# Designing a nanobody against a DUF721 protein

The target is a DUF721 domain-containing protein from a Patescibacteria bacterium: MFEPISRIISKRADRFSFKREILAVEVCQIWPKIIARLFNKETVDYTKALSFRDGVLIVRVQSPALMQEFQIENENIIASLNREARKNIIQKIIYKM

The starting nanobody, numbered sequentially along its chain: QVQLQESGGGLVQAGDSLRLSCTTSGSTDRINSLGWFRQAPGEEREFGASIFSSGSTYYADSVKGRFTISRDNAKNTVYLQMNSLKAEDTAVYYCAASERLRATSLGEYGYWGQGTQVTVSS

Predicted starting complex, target first:
């Protein structure tokens, strides 16, 4: 099957973008599981994984006290997320109010 | 599956010191808190001390200043050093483990040893 170079490039870009979106969904789905394990189920309700891209996970945290706790435990949280993902893909977490 | 094995219990006199040991084995990669609890006859199991993966510790008021929890990661062992023992310290002492980062209460611990008896005579 023969295709123009522009169509081939477009198909590859679409698959790369689709794979990136699948990874982001998977990482964001791991977050509540890990928070329930490391903290408790109630804590999950004060957080939401918003996006994951280029090693950076963005999380909304609806409690200043909980944000402080997450900052203190940040390395342990990242390690637990990567262990669950079975690869070292989360490099950094940005916590937002 | 996490296995916990206590040792070092025994009969001592009031004022004595005693060191308990707890070896951990199995799938310990998810364990973030280790602790010691105790249960006197007819009483509920009560919290004594915790040590966290961060290295920090937490103690119940009844033992603070007299008991010290510590760990040796190379030996997969957590210790409870008990000084200035009193008759009211008589209990079965349990080692416990939790996946939670800062577990300090009974309900937060999901893995338990079988216990070691400590008896303090006056």
């Amino acid at each position: 099957m023969f295709e123009p170079i522009s169509r081939i490039i477009s198909k590859r870009a679409d698959r790369f973008s689709f794979k990136r979106e699948i990874l982001a969904v998977e990482v964001c789905q791991i977050w509540p599981k890990i928070i329930a394990r490391l903290f408790n189920k109630e804590t999950v309700d004060y957080t939401k994984a918003l996006s994951f891209r280029d090693g950076v996970l963005i999380v909304r945290v609806q409690s200043p006290a909980l944000m402080q706790e997450f900052q203190i435990e940040n390395e342990n949280i990242i390690a637990s997320l990567n262990r669950e993902a079975r690869k070292n893909i989360i490099q950094k977490i940005i916590y937002k109010m | 599956q996490v296995q916990l094995q206590e040792s070092g219990g025994g009969l001592v006199q009031a004022g004595d010191s005693l060191r308990l040991s707890c070896t951990t084995s199995g799938s310990t990669d998810r364990i973030n808190s280790l602790g010691w609890f105790r249960q006197a006859p007819g009483e509920e199991r009560e919290f004594g001390a915790s040590i966290f993966s961060s290295g920090s510790t937490y103690y119940a008021d009844s033992v603070k200043g007299r008991f010290t929890i510590s760990r040796d990661n190379a030996k997969n062992t957590v210790y409870l050093q008990m000084n200035s023992l009193k008759a009211e310290d008589t209990a079965v002492y349990y080692c416990a483990a939790s996946e939670r980062l800062r577990a300090t209460s009974l309900g937060e611990y999901g893995y338990w040893g079988q216990g070691t008896q400590v008896t303090v005579s006056s």

All structures and binding outcomes here are computer predictions rather than measurements.

1. What happens when the binder has glutamine in place of Arg30 and phenylalanine in place of Arg100? Arg30 forms a salt bridge with target Glu84 but rests against the target's like-charged Arg37. Arg100 contacts target Leu38, Phe39 and Asn40, hydrogen-bonding to Phe39's backbone. Predicted affinity falls sharply, and no reliable pose emerges. Losing either the salt bridge or the hydrogen bond could contribute.

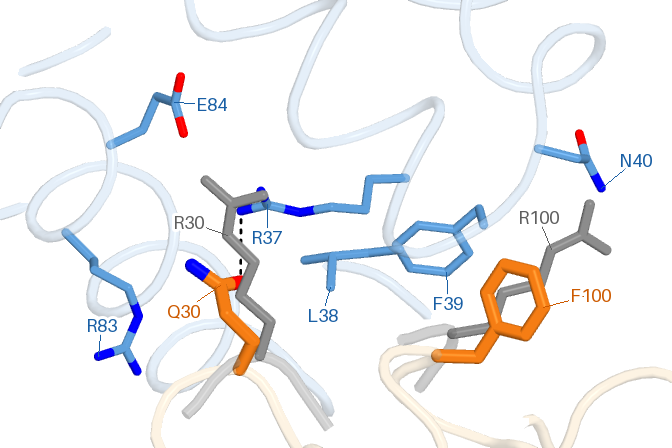
Binder Phe100 and Gln30 (orange) and the old side chains (gray), with target Arg37, Phe39 and Glu84 (blue). Dashes in these pictures mark polar contacts in a single prediction; only those that persist from model to model count as bonds in the text.

2. What if phenylalanine in place of Arg100 comes with valine in place of Asn32, which only grazes target Leu38? This is expected to hurt greatly, and the binder's placement is uncertain. Suspicion falls on the shared phenylalanine, whose side chain cannot hydrogen-bond, though it is never tested alone.

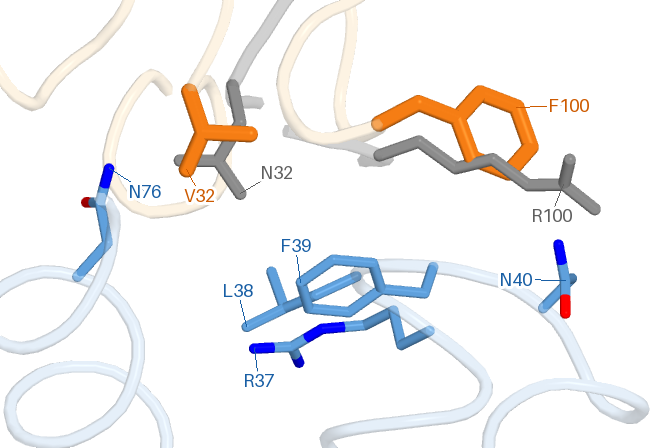
Binder substitutions Phe100 and Val32, with target Leu38, Phe39 and Asn40.

3. How about isoleucine in place of both Asn32 and Leu101, with glutamine in place of Glu99? Asn32 brushes target Leu38, and Glu99 pairs with target Arg37. Leu101 lies against target Leu38, Phe39, Glu73 and Asn76, bonding backbone to backbone with Leu38. The step is predicted to weaken binding. Without a trustworthy pose, the lost charge and altered branching are only possible causes.

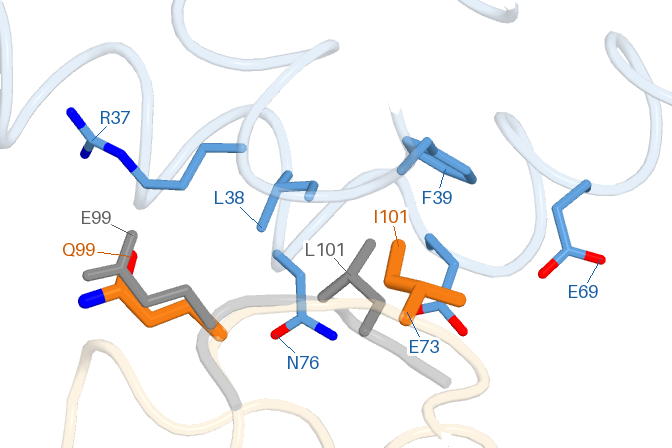
Binder substitutions Ile101 and Gln99, with target Arg37, Leu38 and Phe39.

4. What comes of histidine in place of Ser54, asparagine in place of Arg100 and phenylalanine in place of Leu101? Ser54 in CDR2 has no steady partner, while the two CDR3 residues meet target Leu38 and Phe39. Predicted affinity rises, making this the best design so far. His54 meets target Ile72 and hydrogen-bonds to target Glu73, Asn100 keeps the backbone bond, and Phe101 adds target Ile77 to leucine's contacts. Binder Arg30 shifts to target Arg83. The rings plausibly cover more nonpolar surface, but no single substitution can be credited.

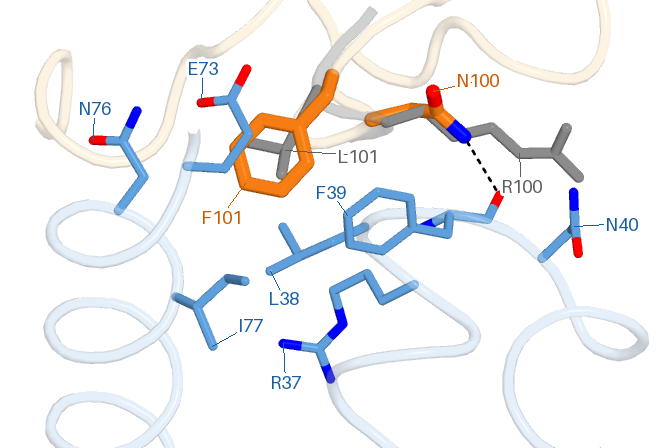
Binder substitutions Phe101 and Asn100, with target Leu38, Phe39 and Ile77.

5. Where do leucine in place of Asn100 and histidine in place of Phe101 lead? Asn100 bonds to the target's Phe39 backbone, and Phe101 covers the neighboring patch. Binding is predicted to weaken greatly, with no dependable pose. Leucine's side chain cannot make that bond, and histidine may be too polar for the patch.

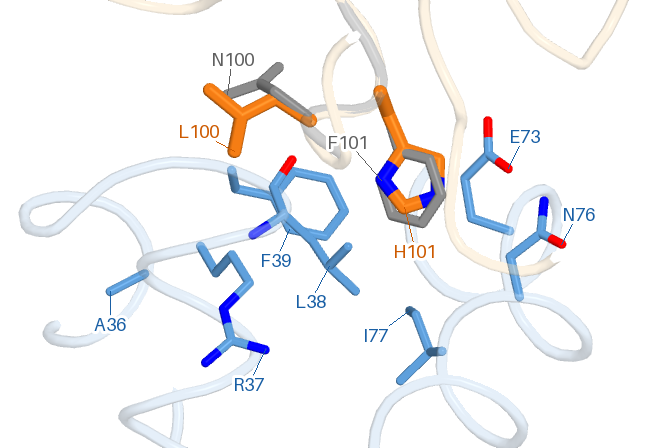
Binder substitutions His101 and Leu100, laid onto the earlier pose, with target Leu38, Phe39 and Ile77.

6. What about lysine in place of Arg30 and asparagine in place of Ser53? Arg30 presses against the target's like-charged Arg83, and Ser53 skims target Glu73 and Asn76. The pair is expected to help greatly, and both are carried forward. Asn53 hydrogen-bonds to target Glu73, Lys30 only brushes target Arg83, and Asn100 settles against target Leu38. The new bond, reduced repulsion or both may explain the gain.

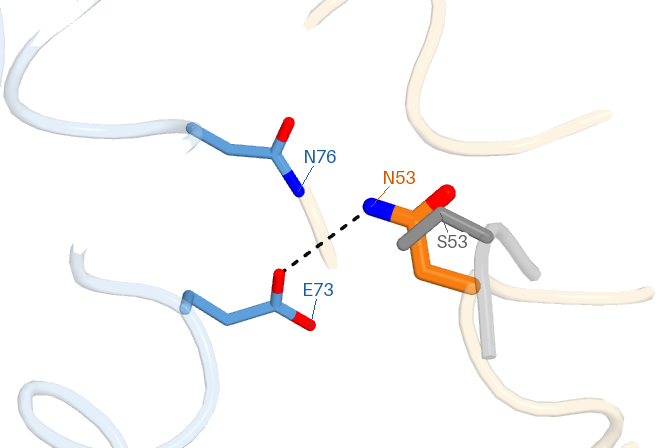
Asparagine in place of binder Ser53, with target Glu73 and Asn76.

7. What do valine in place of Leu34 and arginine in place of Ser56 do? Neither old residue touches the target steadily. They are predicted to strengthen binding, and this becomes the best design so far. Arg56 forms a salt bridge with target Glu69, while target Glu73 gains one with binder Arg102 and loses its bond to binder His54. Val34 has no steady contact, so charge pairing is the likelier explanation.

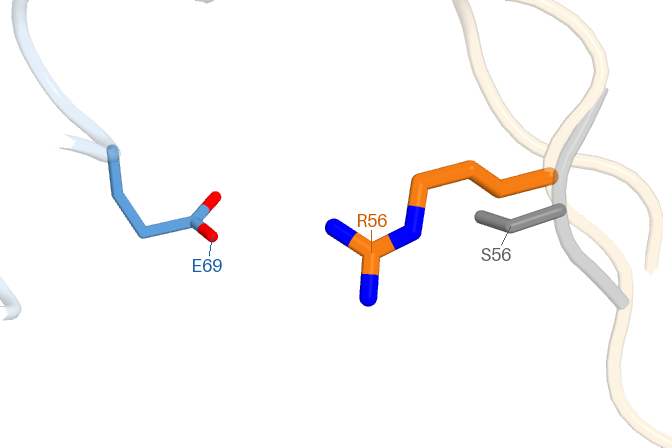
Arginine in place of binder Ser56, with target Glu69.

8. How does the binder fare with leucine in place of both Asn53 and Phe101, and threonine in place of Arg56? These residues engage target Glu73, the patch around Phe39, and Glu69, respectively. Predicted affinity falls steeply. Leu53 cannot keep the hydrogen bond, Leu101 misses target Ile77, and Thr56 loses the salt bridge. New hydrogen bonds from binder Asn32 and His54 apparently cannot compensate.

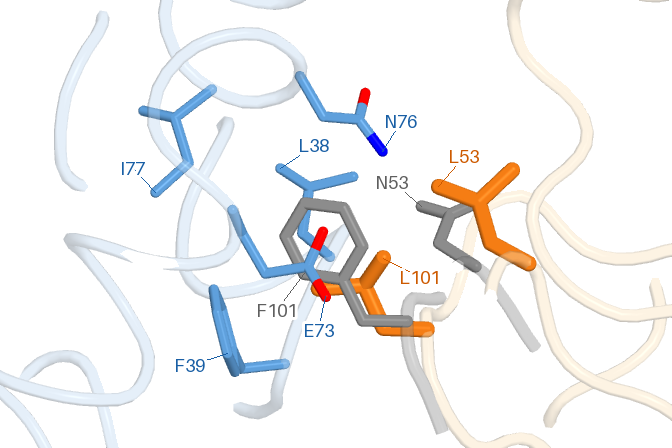
Binder substitutions Leu101 and Leu53, with target Phe39, Glu73 and Ile77.

9. What if Phe101 stays, with leucine in place of Asn53 and valine in place of Arg56, the partners of target Glu73 and Glu69? This is expected to hurt badly. Both polar links vanish, binder His54 leaves target Ile72, and binder Arg102 loses its bridge to target Glu73. Nonpolar side chains seem poorly matched to these acids.

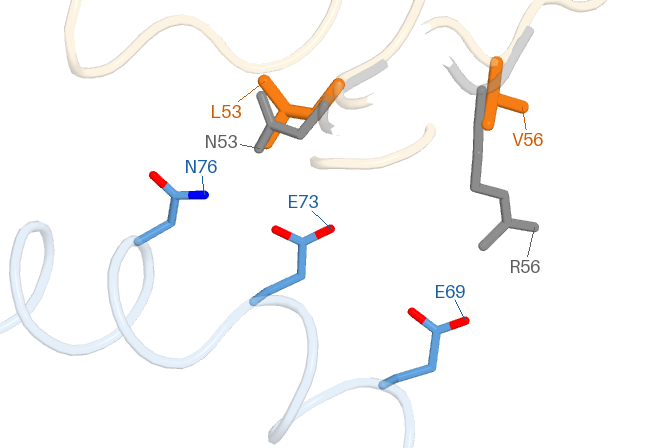
Binder substitutions Leu53 and Val56, with target Glu69 and Glu73.

10. And histidine in place of both Asn53 and Arg56, facing those same target glutamates? A large fall in affinity is predicted. His53 preserves the hydrogen bond to target Glu73, but His56 finds no steady partner and binder Arg102 loses its bridge to that glutamate. Shorter and mostly neutral, histidine probably cannot stand in for arginine.

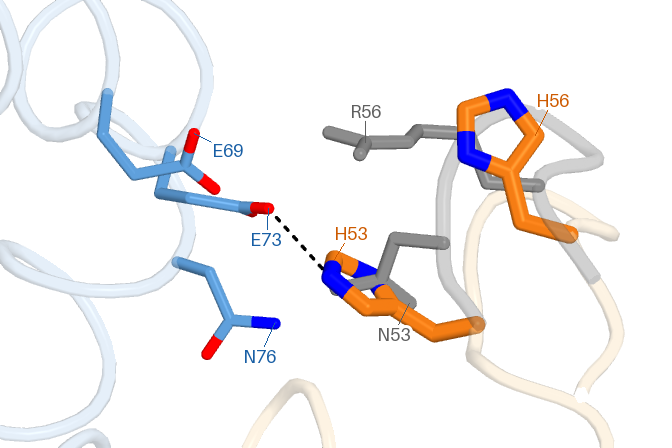
Binder substitutions His53 and His56, with target Glu69 and Glu73.

11. What follows from serine in place of His54 and leucine in place of Phe101? His54 rests on target Ile72 and bonds to its backbone, while Phe101 reaches target Ile77. These reversions are predicted to weaken binding greatly. Those contacts disappear, as do the polar links from binder Asn53 and Arg56, suggesting that the rings also help position CDR2.

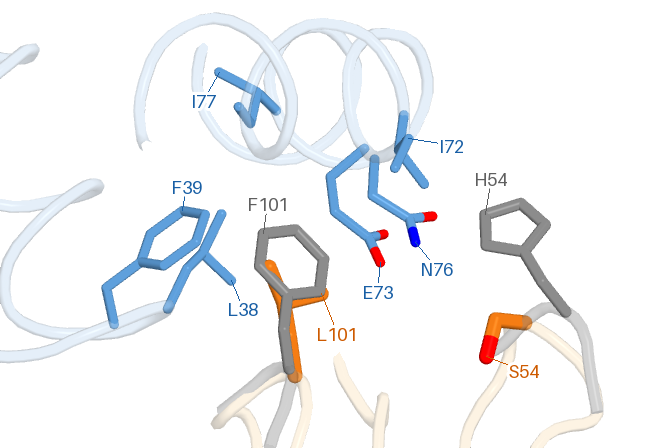
Binder substitutions Leu101 and Ser54, with target Ile72, Glu73 and Ile77.

12. What is the effect of methionine in place of Asn32, asparagine in place of Arg56 and leucine in place of Glu99? Asn32 grazes target Leu38 and Asn76, and the others pair with target Glu69 and Arg37. Predicted affinity drops far, leaving the pose unresolved. Removing two salt bridges is a plausible cause.

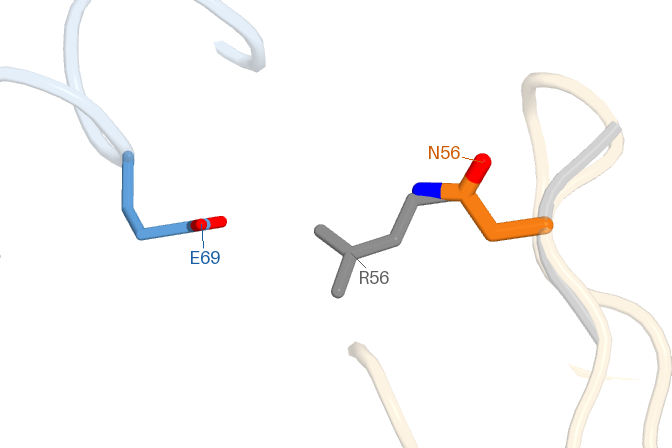
Binder substitution Asn56, laid onto the earlier pose, with target Glu69.

13. What changes with glutamate in place of Asp29, lysine in place of Asn100 and tyrosine in place of Arg102? On the target, these hold Arg83, the Phe39 backbone, and both Glu69 and Glu73, respectively. The step is expected to hurt severely. The binder sits differently: Glu29 lacks a steady partner, Lys100 brushes target Tyr46, and Tyr102 meets target Ser63, Ala65 and Leu66. Losing arginine's salt bridges may have unmoored the loop.

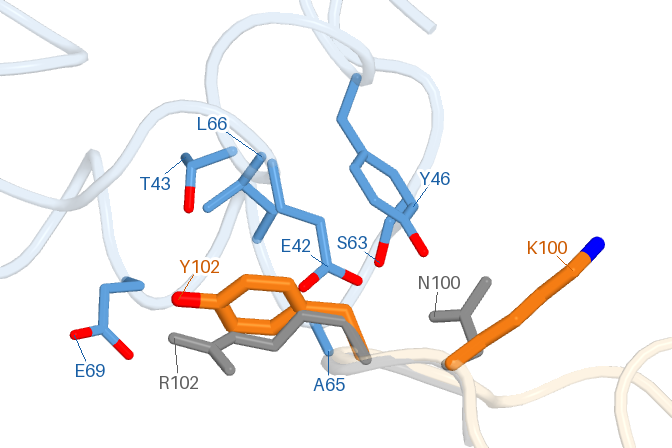
Binder substitutions Tyr102 and Lys100, with the old binder laid onto the new pose and target Tyr46, Ser63 and Leu66.

14. How do serine in place of Asp29 and proline in place of Asn53 compare? Asp29 pairs with target Arg83, and Asn53 bonds to target Glu73. Much weaker binding is predicted. Ser29 hardly reaches its partner, Pro53 touches without hydrogen-bonding, and binder Arg56 loses its salt bridge, perhaps because proline constrains the loop.

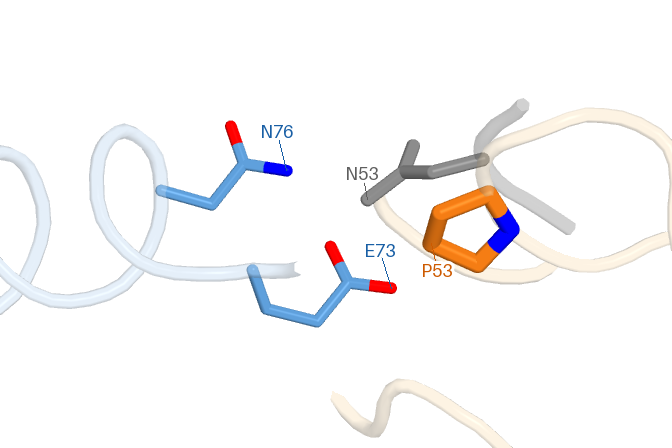
Proline in place of binder Asn53, with target Glu73 and Asn76.

15. What about leucine in place of Asn32 and tyrosine in place of Phe101? Both old residues meet target Leu38 and Asn76, Asn32 only lightly. Predicted affinity falls heavily, and no convincing pose is available to explain it. Burying tyrosine's hydroxyl could be costly, but every variant replacing Asn32 has had an uncertain pose.

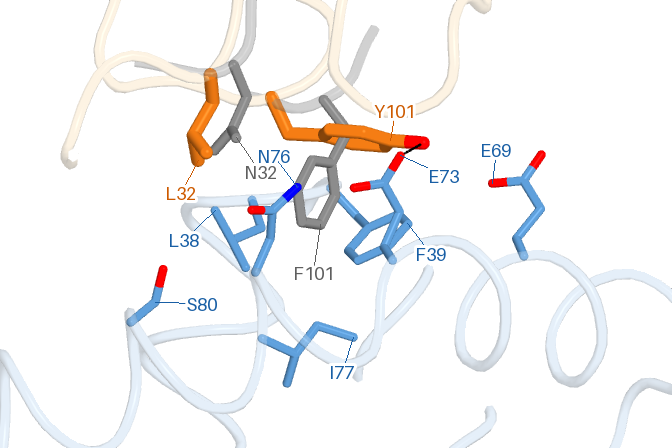
Binder substitutions Tyr101 and Leu32, with target Leu38, Asn76 and Ile77.

16. What results from alanine in place of Asn53 and lysine in place of Asn100? The asparagines bond to target Glu73 and the target's Phe39 backbone. The pair is expected to hurt greatly. Lys100 bonds to the backbones of target Ala36, Arg37 and Phe39, but Ala53 makes no hydrogen bond, and binder Glu99 and Arg102 each lose a salt bridge. Those losses probably outweigh the additions.

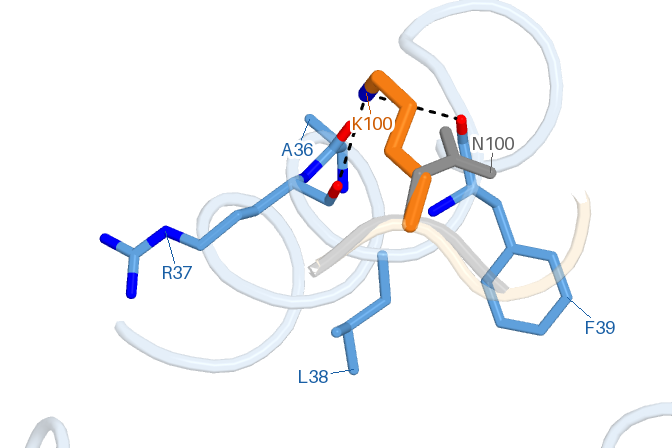
Lysine in place of binder Asn100, with target Ala36, Arg37 and Phe39.

The overall best combines steps 4, 6 and 7 and is predicted to bind far more strongly than the start, with a confidently modelled interface: QVQLQESGGGLVQAGDSLRLSCTTSGSTDKINSVGWFRQAPGEEREFGASIFNHGRTYYADSVKGRFTISRDNAKNTVYLQMNSLKAEDTAVYYCAASENFRATSLGEYGYWGQGTQVTVSS

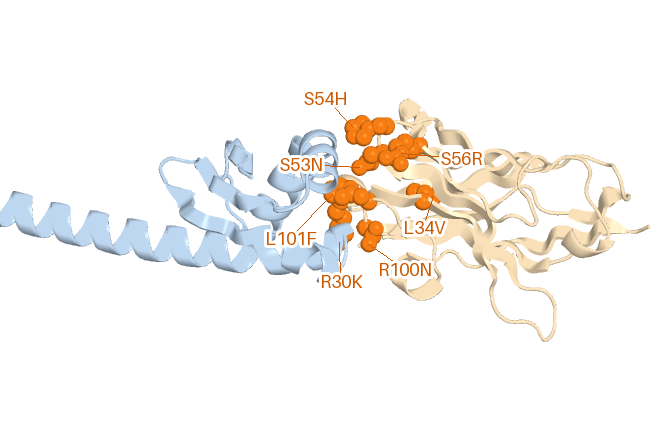
The final complex, with the target pale blue, the binder pale orange and side chains that differ from the start as orange spheres.

The predictions favor a nonpolar ring surrounded by polar partners. Binder Phe101 covers target Leu38, Phe39 and Ile77, while His54 rests on target Ile72. Hydrogen-bond donors suit binder positions 53 and 100, where asparagines meet target Glu73 and the target's Phe39 backbone. Opposite charges complete the site: binder Arg56 and Arg102 face the target's Glu69 and Glu73 patch, Glu99 faces target Arg37, and Asp29 faces target Arg83, which binder Lys30 also touches.

The predictions disfavor removing those charges, putting nonpolar side chains at binder positions 53 or 100, and replacing Phe101 or Asn32. Because the substitutions always come in groups, each single-position preference remains an inference.